Trying Changes in a Nanobody Against a HicB-like Antitoxin

A glycine, the one residue without a side chain, lies in a loop at the middle of this binding site, flanked by strands and a helix. It belongs to the target, a bacterial protein containing a HicB-like antitoxin domain. Every structure and outcome here is computed, and nothing has been measured.

The target sequence: MANYIAVVHKASKTDFGVSFPDFPGCITAGQTVDEAKDLAQEALALHVKGMIEDGDEMPAPSKLEDIMADADYADVIAYLVVSIPDTKPRTVRINITVPEMTLKQIDAAAKKRGMSRSSFLVHLAQNAIHSDHSQPSA

The starting nanobody: QVQLVESGGGLVQVGGSLRLSCVVSGSFSRYSLMGWYRQAPGKRREMVADINFVGFTIYAGSVKGRFTISRDNAKKTSYLQMNNVKPEDTGVYYCRLKDRDSYWGQGTQVTVSS

Here is the predicted structure of the unmutated complex.
Amino acid sequence: MANYIAVVHKASKTDFGVSFPDFPGCITAGQTVDEAKDLAQEALALHVKGMIEDGDEMPAPSKLEDIMADADYADVIAYLVVSIPDTKPRTVRINITVPEMTLKQIDAAAKKRGMSRSSFLVHLAQNAIHSDHSQPSA
Amino acid sequence: QVQLVESGGGLVQVGGSLRLSCVVSGSFSRYSLMGWYRQAPGKRREMVADINFVGFTIYAGSVKGRFTISRDNAKKTSYLQMNNVKPEDTGVYYCRLKDRDSYWGQGTQVTVSS
Repeated sequence: MANYIAVVHKASKTDFGVSFPDFPGCITAGQTVDEAKDLAQEALALHVKGMIEDGDEMPAPSKLEDIMADADYADVIAYLVVSIPDTKPRTVRINITVPEMTLKQIDAAAKKRGMSRSSFLVHLAQNAIHSDHSQPSA
Repeated sequence: QVQLVESGGGLVQVGGSLRLSCVVSGSFSRYSLMGWYRQAPGKRREMVADINFVGFTIYAGSVKGRFTISRDNAKKTSYLQMNNVKPEDTGVYYCRLKDRDSYWGQGTQVTVSS
């Protein structure tokens, strides 16, 4: 189980807005706090499912005290702990053949970014996969 | 680097309509949140509307039913359609992109006159 913090704010007299600091696009709203809580669980589960299908890694959960100190969340009226199943992906070993000079270039680029050879290659492939969906990413 | 450019602000009569646009350049996550905020003279900046990448929206109660936020992911643009504007809608409107960090535009003035 991974636990993420949801923040609740009063969007209007009749609406409670919910957002997740660790998942910026994961938002929902309810007319009551109980409804907002239930919708927050559903929203996070759906958002995470989409990230897993895209091959994205889950962010590490932010600490509550860091969120409380963040000016972006100054108007929060409540914090919720929302749990999701642990989604650590299974790692599979593969073998590939690479031209020697290309491999040297790969290793140099990986080292410059503080990444292992494997992590660098996976990162590049994931970026290419995202580009096929016509979406820019950092 | 991420840059945001607002357009469409100006003078509008009470009960009229205005459309704001925000074009985002640079690289950002597809899971980003786009939004519009406003600040009236002497008041704190307040959220007007947020929209995520699948089109789910949240509105401030003061604009719900009158304003509509939308986004075009292909154009990296968010829009705020302001209908039936009121004097209290006067202020500087800022677009926001929330990725890991918040990115803000320079702001565009909207003035509602009778």

Residues are numbered sequentially along each chain, not by an antibody scheme. Each trial makes one change to the best design so far and is compared with it.

Is binding lost with R30S? Prediction: yes, it declines. The binder's R30, in CDR1, forms a salt bridge with the target's D54. Serine is short and uncharged, so it cannot replace that bridge, and the variant has no reliable placement on the target. Arginine stays.

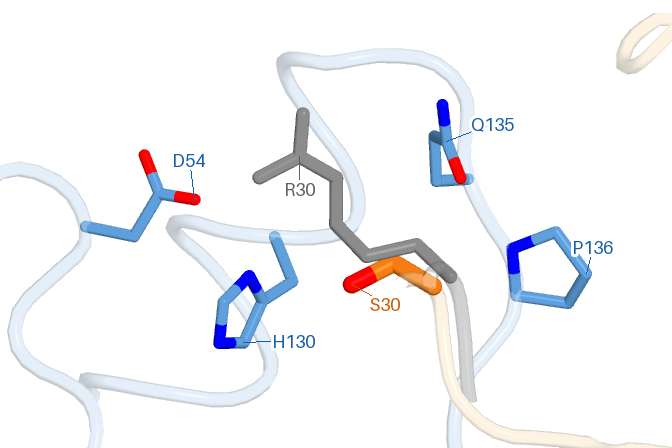
R30S, laid onto the earlier pose near target D54 and P136, with the old side chain gray, the new one orange and target residues blue. Here and below, any dashes link polar atoms that lie close in one sampled model; the description keeps to bonds found in a majority of the models.

Does N52Y raise binding? Prediction: no, it lowers it sharply. In CDR2, N52 hydrogen-bonds to the backbone of the target's G25 and rests against G25 and I27. With tyrosine, the position of the binder becomes uncertain. A large ring probably cannot fit where the small amide sits, and the change is dropped.

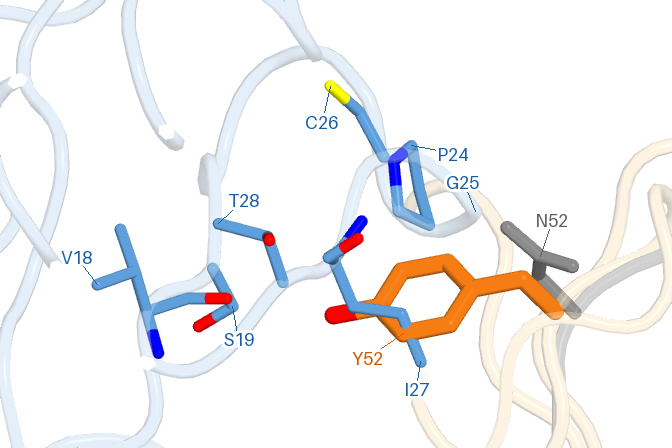
N52Y, laid onto the earlier pose beside target G25, C26 and I27.

How does F53Y alter the way the binder recognises the target? Prediction: recognition improves. F53, in CDR2, lies against the target's H47, whereas tyrosine holds no consistent contact. The added hydroxyl may suit a more exposed position, but the contacts do not explain the gain. Y53 is carried forward.

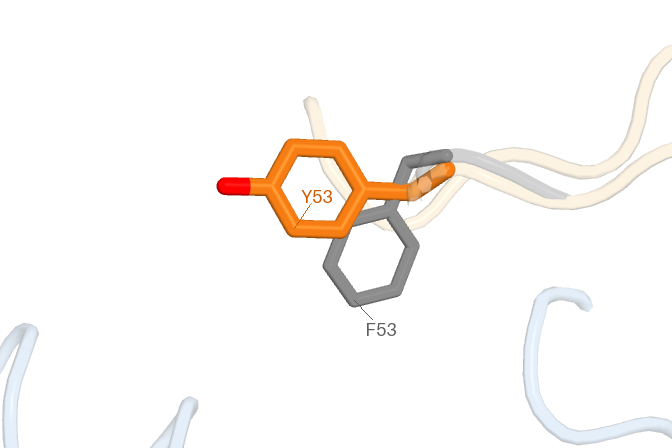
F53Y, with the old binder laid onto the new pose and no target residue near enough to draw.

What does I58L do to affinity for the target? Prediction: it raises it. Both side chains at this CDR2 position touch I27 on a target strand, and the binder's framework K64 now also leans on the target's D15. Leucine branches farther from the backbone than isoleucine, which may let the surfaces settle together better. L58 is kept.

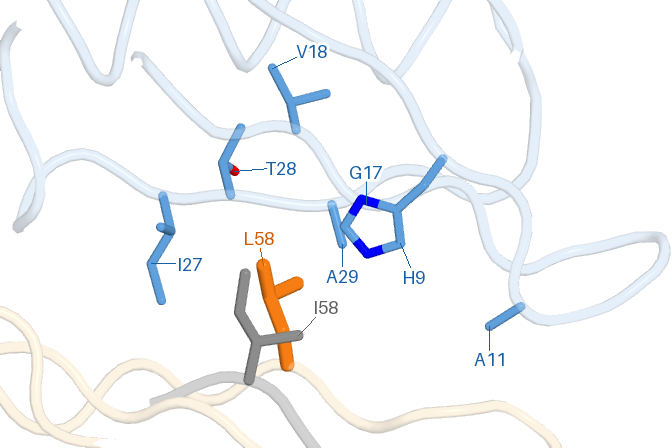
I58L beside target I27, T28 and A29.

Does the Y31V variant at least match the best design so far? Prediction: no, it falls far short. Y31, in CDR1, lies along the target's helix at H47 and M51 and hydrogen-bonds to D54 and the G50 backbone. Valine keeps only the H47 contact and a backbone-to-backbone hydrogen bond with the target's G25. It seems too short to span the helix, and a new contact between binder L33 and target G25 does not compensate. Tyrosine stays.

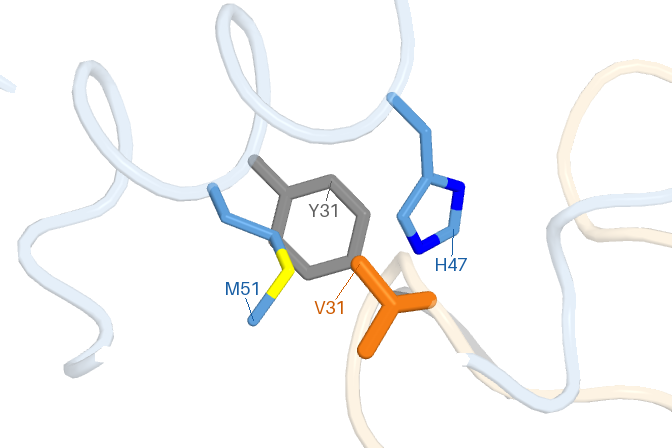
Y31V near target H47 and M51, with the old binder laid onto the new pose.

Is binding lost with V54E? Prediction: no, it is gained. Neither valine nor glutamate at this CDR2 position holds a lasting contact with the target. The binder shifts, however, and its Y31 adds contacts with the target's G50 and D54 and a hydrogen bond to the M51 backbone. The benefit may therefore be indirect, through better seating of that tyrosine. E54 joins the design.

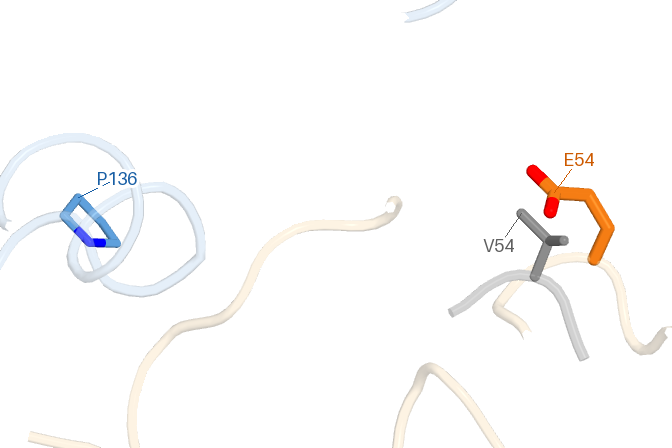
V54E with target P136.

Does R96K raise binding? Prediction: no, binding is about flat. Arginine and lysine at this CDR3 position both form a salt bridge with the target's D72, which suggests that either positive charge serves. Elsewhere, binder K98 gains a hydrogen bond to the target's P21 backbone, while binder L33 loses touch with G25. R96 is retained.

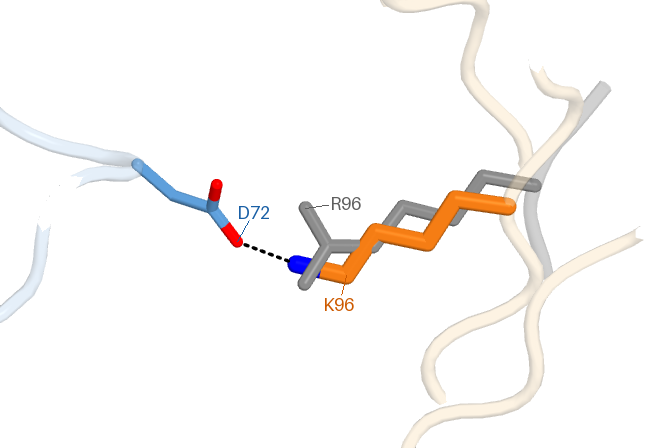
R96K with target D72.

How does N52I alter recognition of the target? Prediction: it worsens greatly. Isoleucine is close to asparagine in size, but its branched, nonpolar side chain cannot hydrogen-bond to the target's G25 backbone. No dependable binding arrangement emerges, so avoiding a bulky ring is apparently not enough. Asparagine stays.

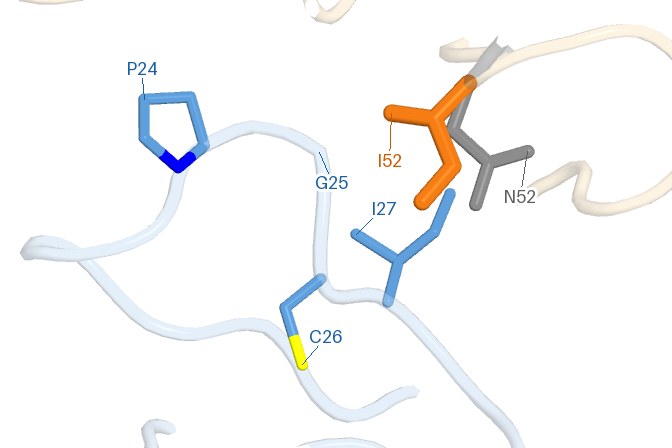
N52I, laid onto the earlier pose beside target P24, G25, C26 and I27.

What does D99N do to affinity? Prediction: it reduces it. This CDR3 change removes a negative charge while keeping nearly the same shape. Both residues only graze the target's P24, so the contacts leave the decline unexplained. The change is set aside.

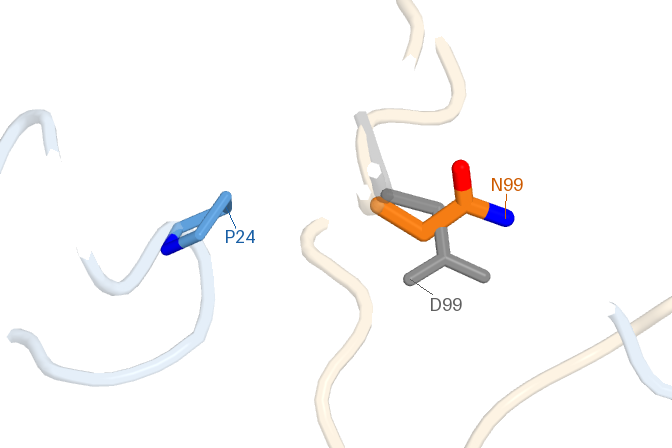
D99N near target P24, with the old binder laid onto the new pose.

Is the L58I variant at least as good as the best design so far? Prediction: no, it falls short. Restoring isoleucine keeps the contact with the target's I27 and even adds one with G17. Touching more residues need not mean fitting better, and both directions of this swap favor leucine, which remains.

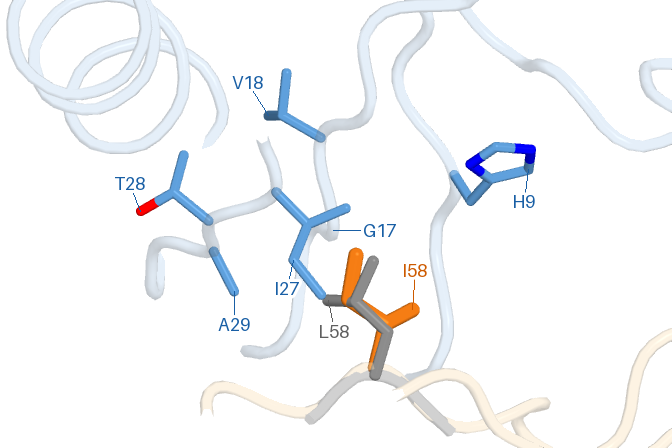
L58I among target G17, V18, I27 and T28.

Is binding lost with S29A? Prediction: yes, it declines steeply. S29, in CDR1, has no persistent target contact, and alanine merely brushes the target's H130. Yet the binder moves, its K64 no longer leans on target D15, and its K98 loses a hydrogen bond to target Y73. The serine hydroxyl may help hold CDR1 in shape. S29 stays.

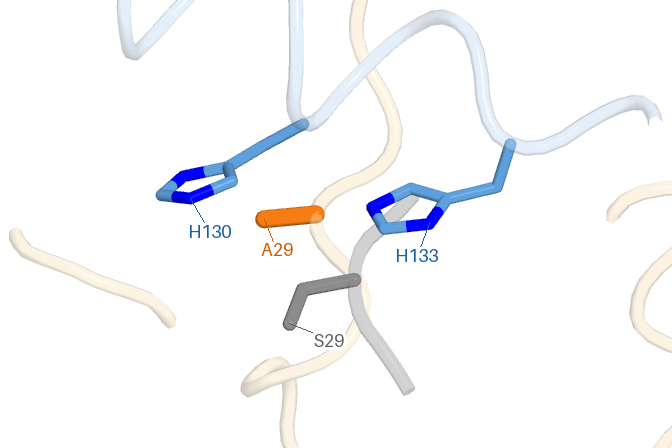
S29A near target H130 and H133.

Does L33F raise binding? Prediction: no, it lowers it sharply. L33, in CDR1, nestles against the target's P24, G25 and I27. Phenylalanine is also hydrophobic, but its larger, rigid ring probably crowds this spot, and the variant finds no trustworthy position on the target. Leucine is retained.

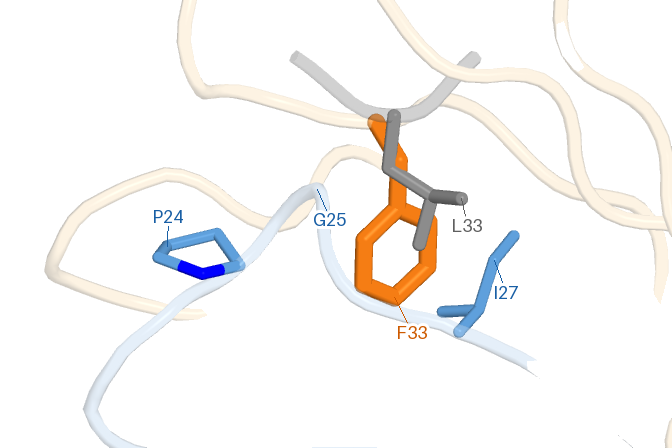
L33F beside target P24, G25 and I27.

How does Y31L alter recognition? Prediction: it worsens greatly. Leucine keeps the backbone bond with the target's G25 and reaches both H47 and M51, one step farther than valine. It still loses tyrosine's contacts with G50 and D54 and all its hydrogen bonds to the helix. The position appears to need the ring's reach, its hydroxyl or both, so Y31 stays.

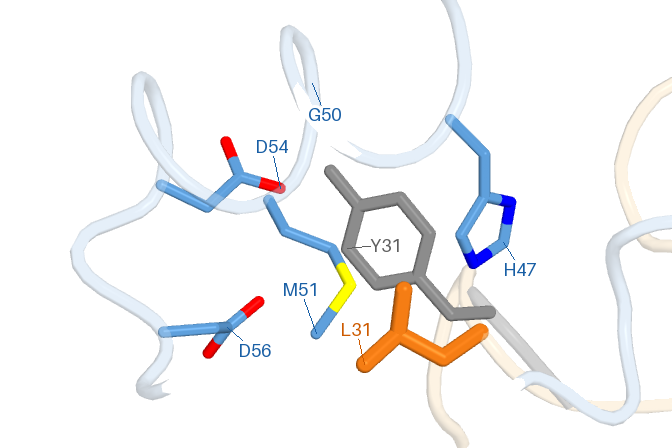
Y31L beside target H47, G50, M51 and D54.

What does F56L do to affinity? Prediction: it leaves it about the same. The binder's F56, in CDR2, covers the target's I27, T28 and A29, while leucine touches only I27. This suggests that the wider coverage adds little. With no clear gain, F56 remains.

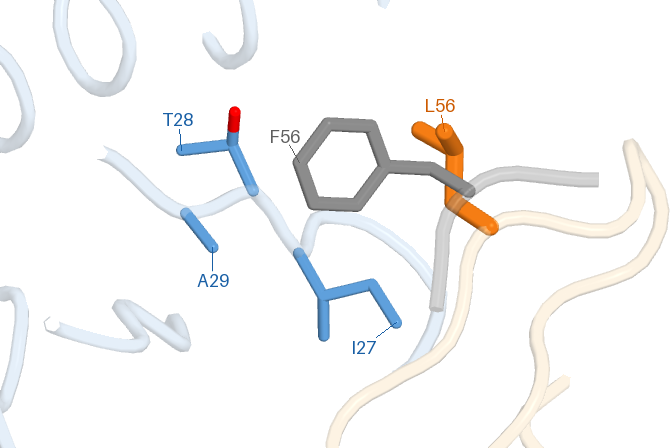
F56L beside target I27, T28 and A29.

Does the N52M variant measure up to the best design so far? Prediction: no, it falls far short. Methionine is flexible, yet it too leaves the binder's placement in doubt. Like tyrosine and isoleucine, it lacks the compact amide that bonds to the target's G25 backbone, the likely common cause. N52 stays.

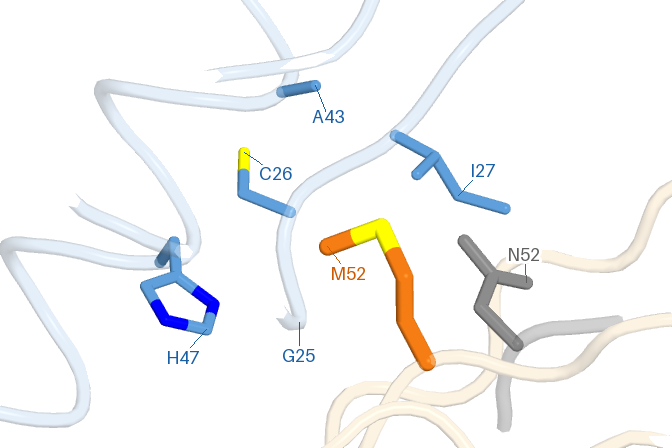
N52M, laid onto the earlier pose near target G25, I27, A43 and H47.

Is binding lost with D99W? Prediction: no, it is gained. Where aspartate only skims the target's P24, tryptophan presses against it, and the binder's K98 gains a salt bridge with target D72. Aromatic rings pair well with proline. Since asparagine fared worse here, the new contact is a likelier cause than loss of charge alone. W99 is kept.

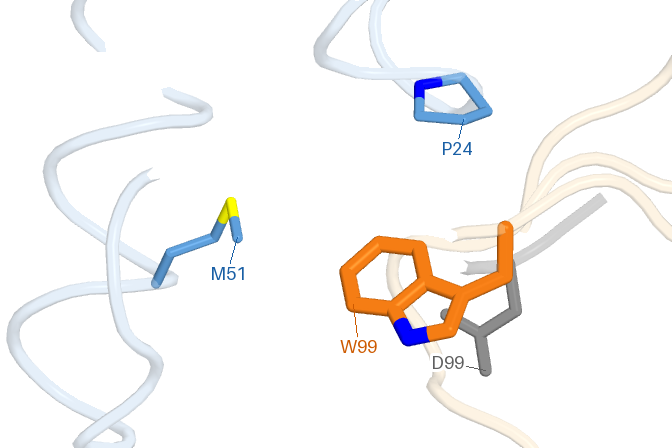
D99W near target P24 and M51, with the old binder laid onto the new pose.

The best design overall carries F53Y, V54E, I58L and D99W. It is predicted to bind far better than the starting nanobody, and its modelled interface is confident.

Its sequence: QVQLVESGGGLVQVGGSLRLSCVVSGSFSRYSLMGWYRQAPGKRREMVADINYEGFTLYAGSVKGRFTISRDNAKKTSYLQMNNVKPEDTGVYYCRLKWRDSYWGQGTQVTVSS

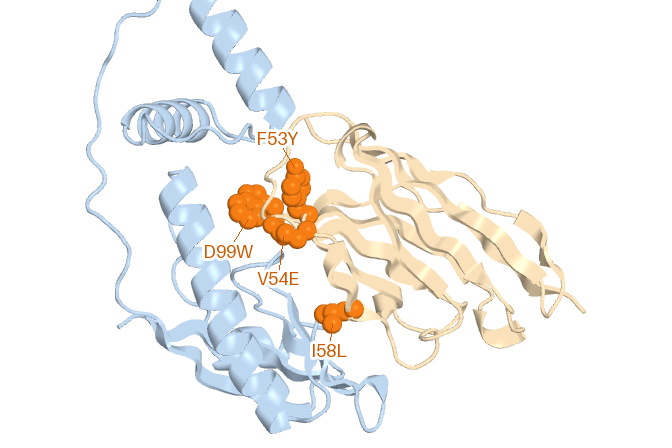
The final complex, with the target pale blue, the binder pale orange and the side chains that differ from the start as orange spheres.

The predictions favor a binder that fits closely around the target's P24, G25 and I27. On the binder, that means asparagine at 52 to bond with the G25 backbone, leucine at 33 and 58 against I27, and tryptophan at 99 over P24. Tyrosine at 31 ties the G25 loop to the helix from H47 to D54. Position 56 accepts either phenylalanine or leucine.

Around this core, the modelled complex pairs positive binder residues with target aspartates: R44 with D75, K64 with D15, and R96 and K98 with D72. Of these, only 96 is varied, and lysine does about as well there. The predictions also favor binder S29, R30, Y53 and E54, although none holds a steady contact in the final complex. They argue against bulky or nonpolar residues at 52, aliphatic replacements at 31, phenylalanine at 33, and assuming that a residue is free to change because it does not touch the target.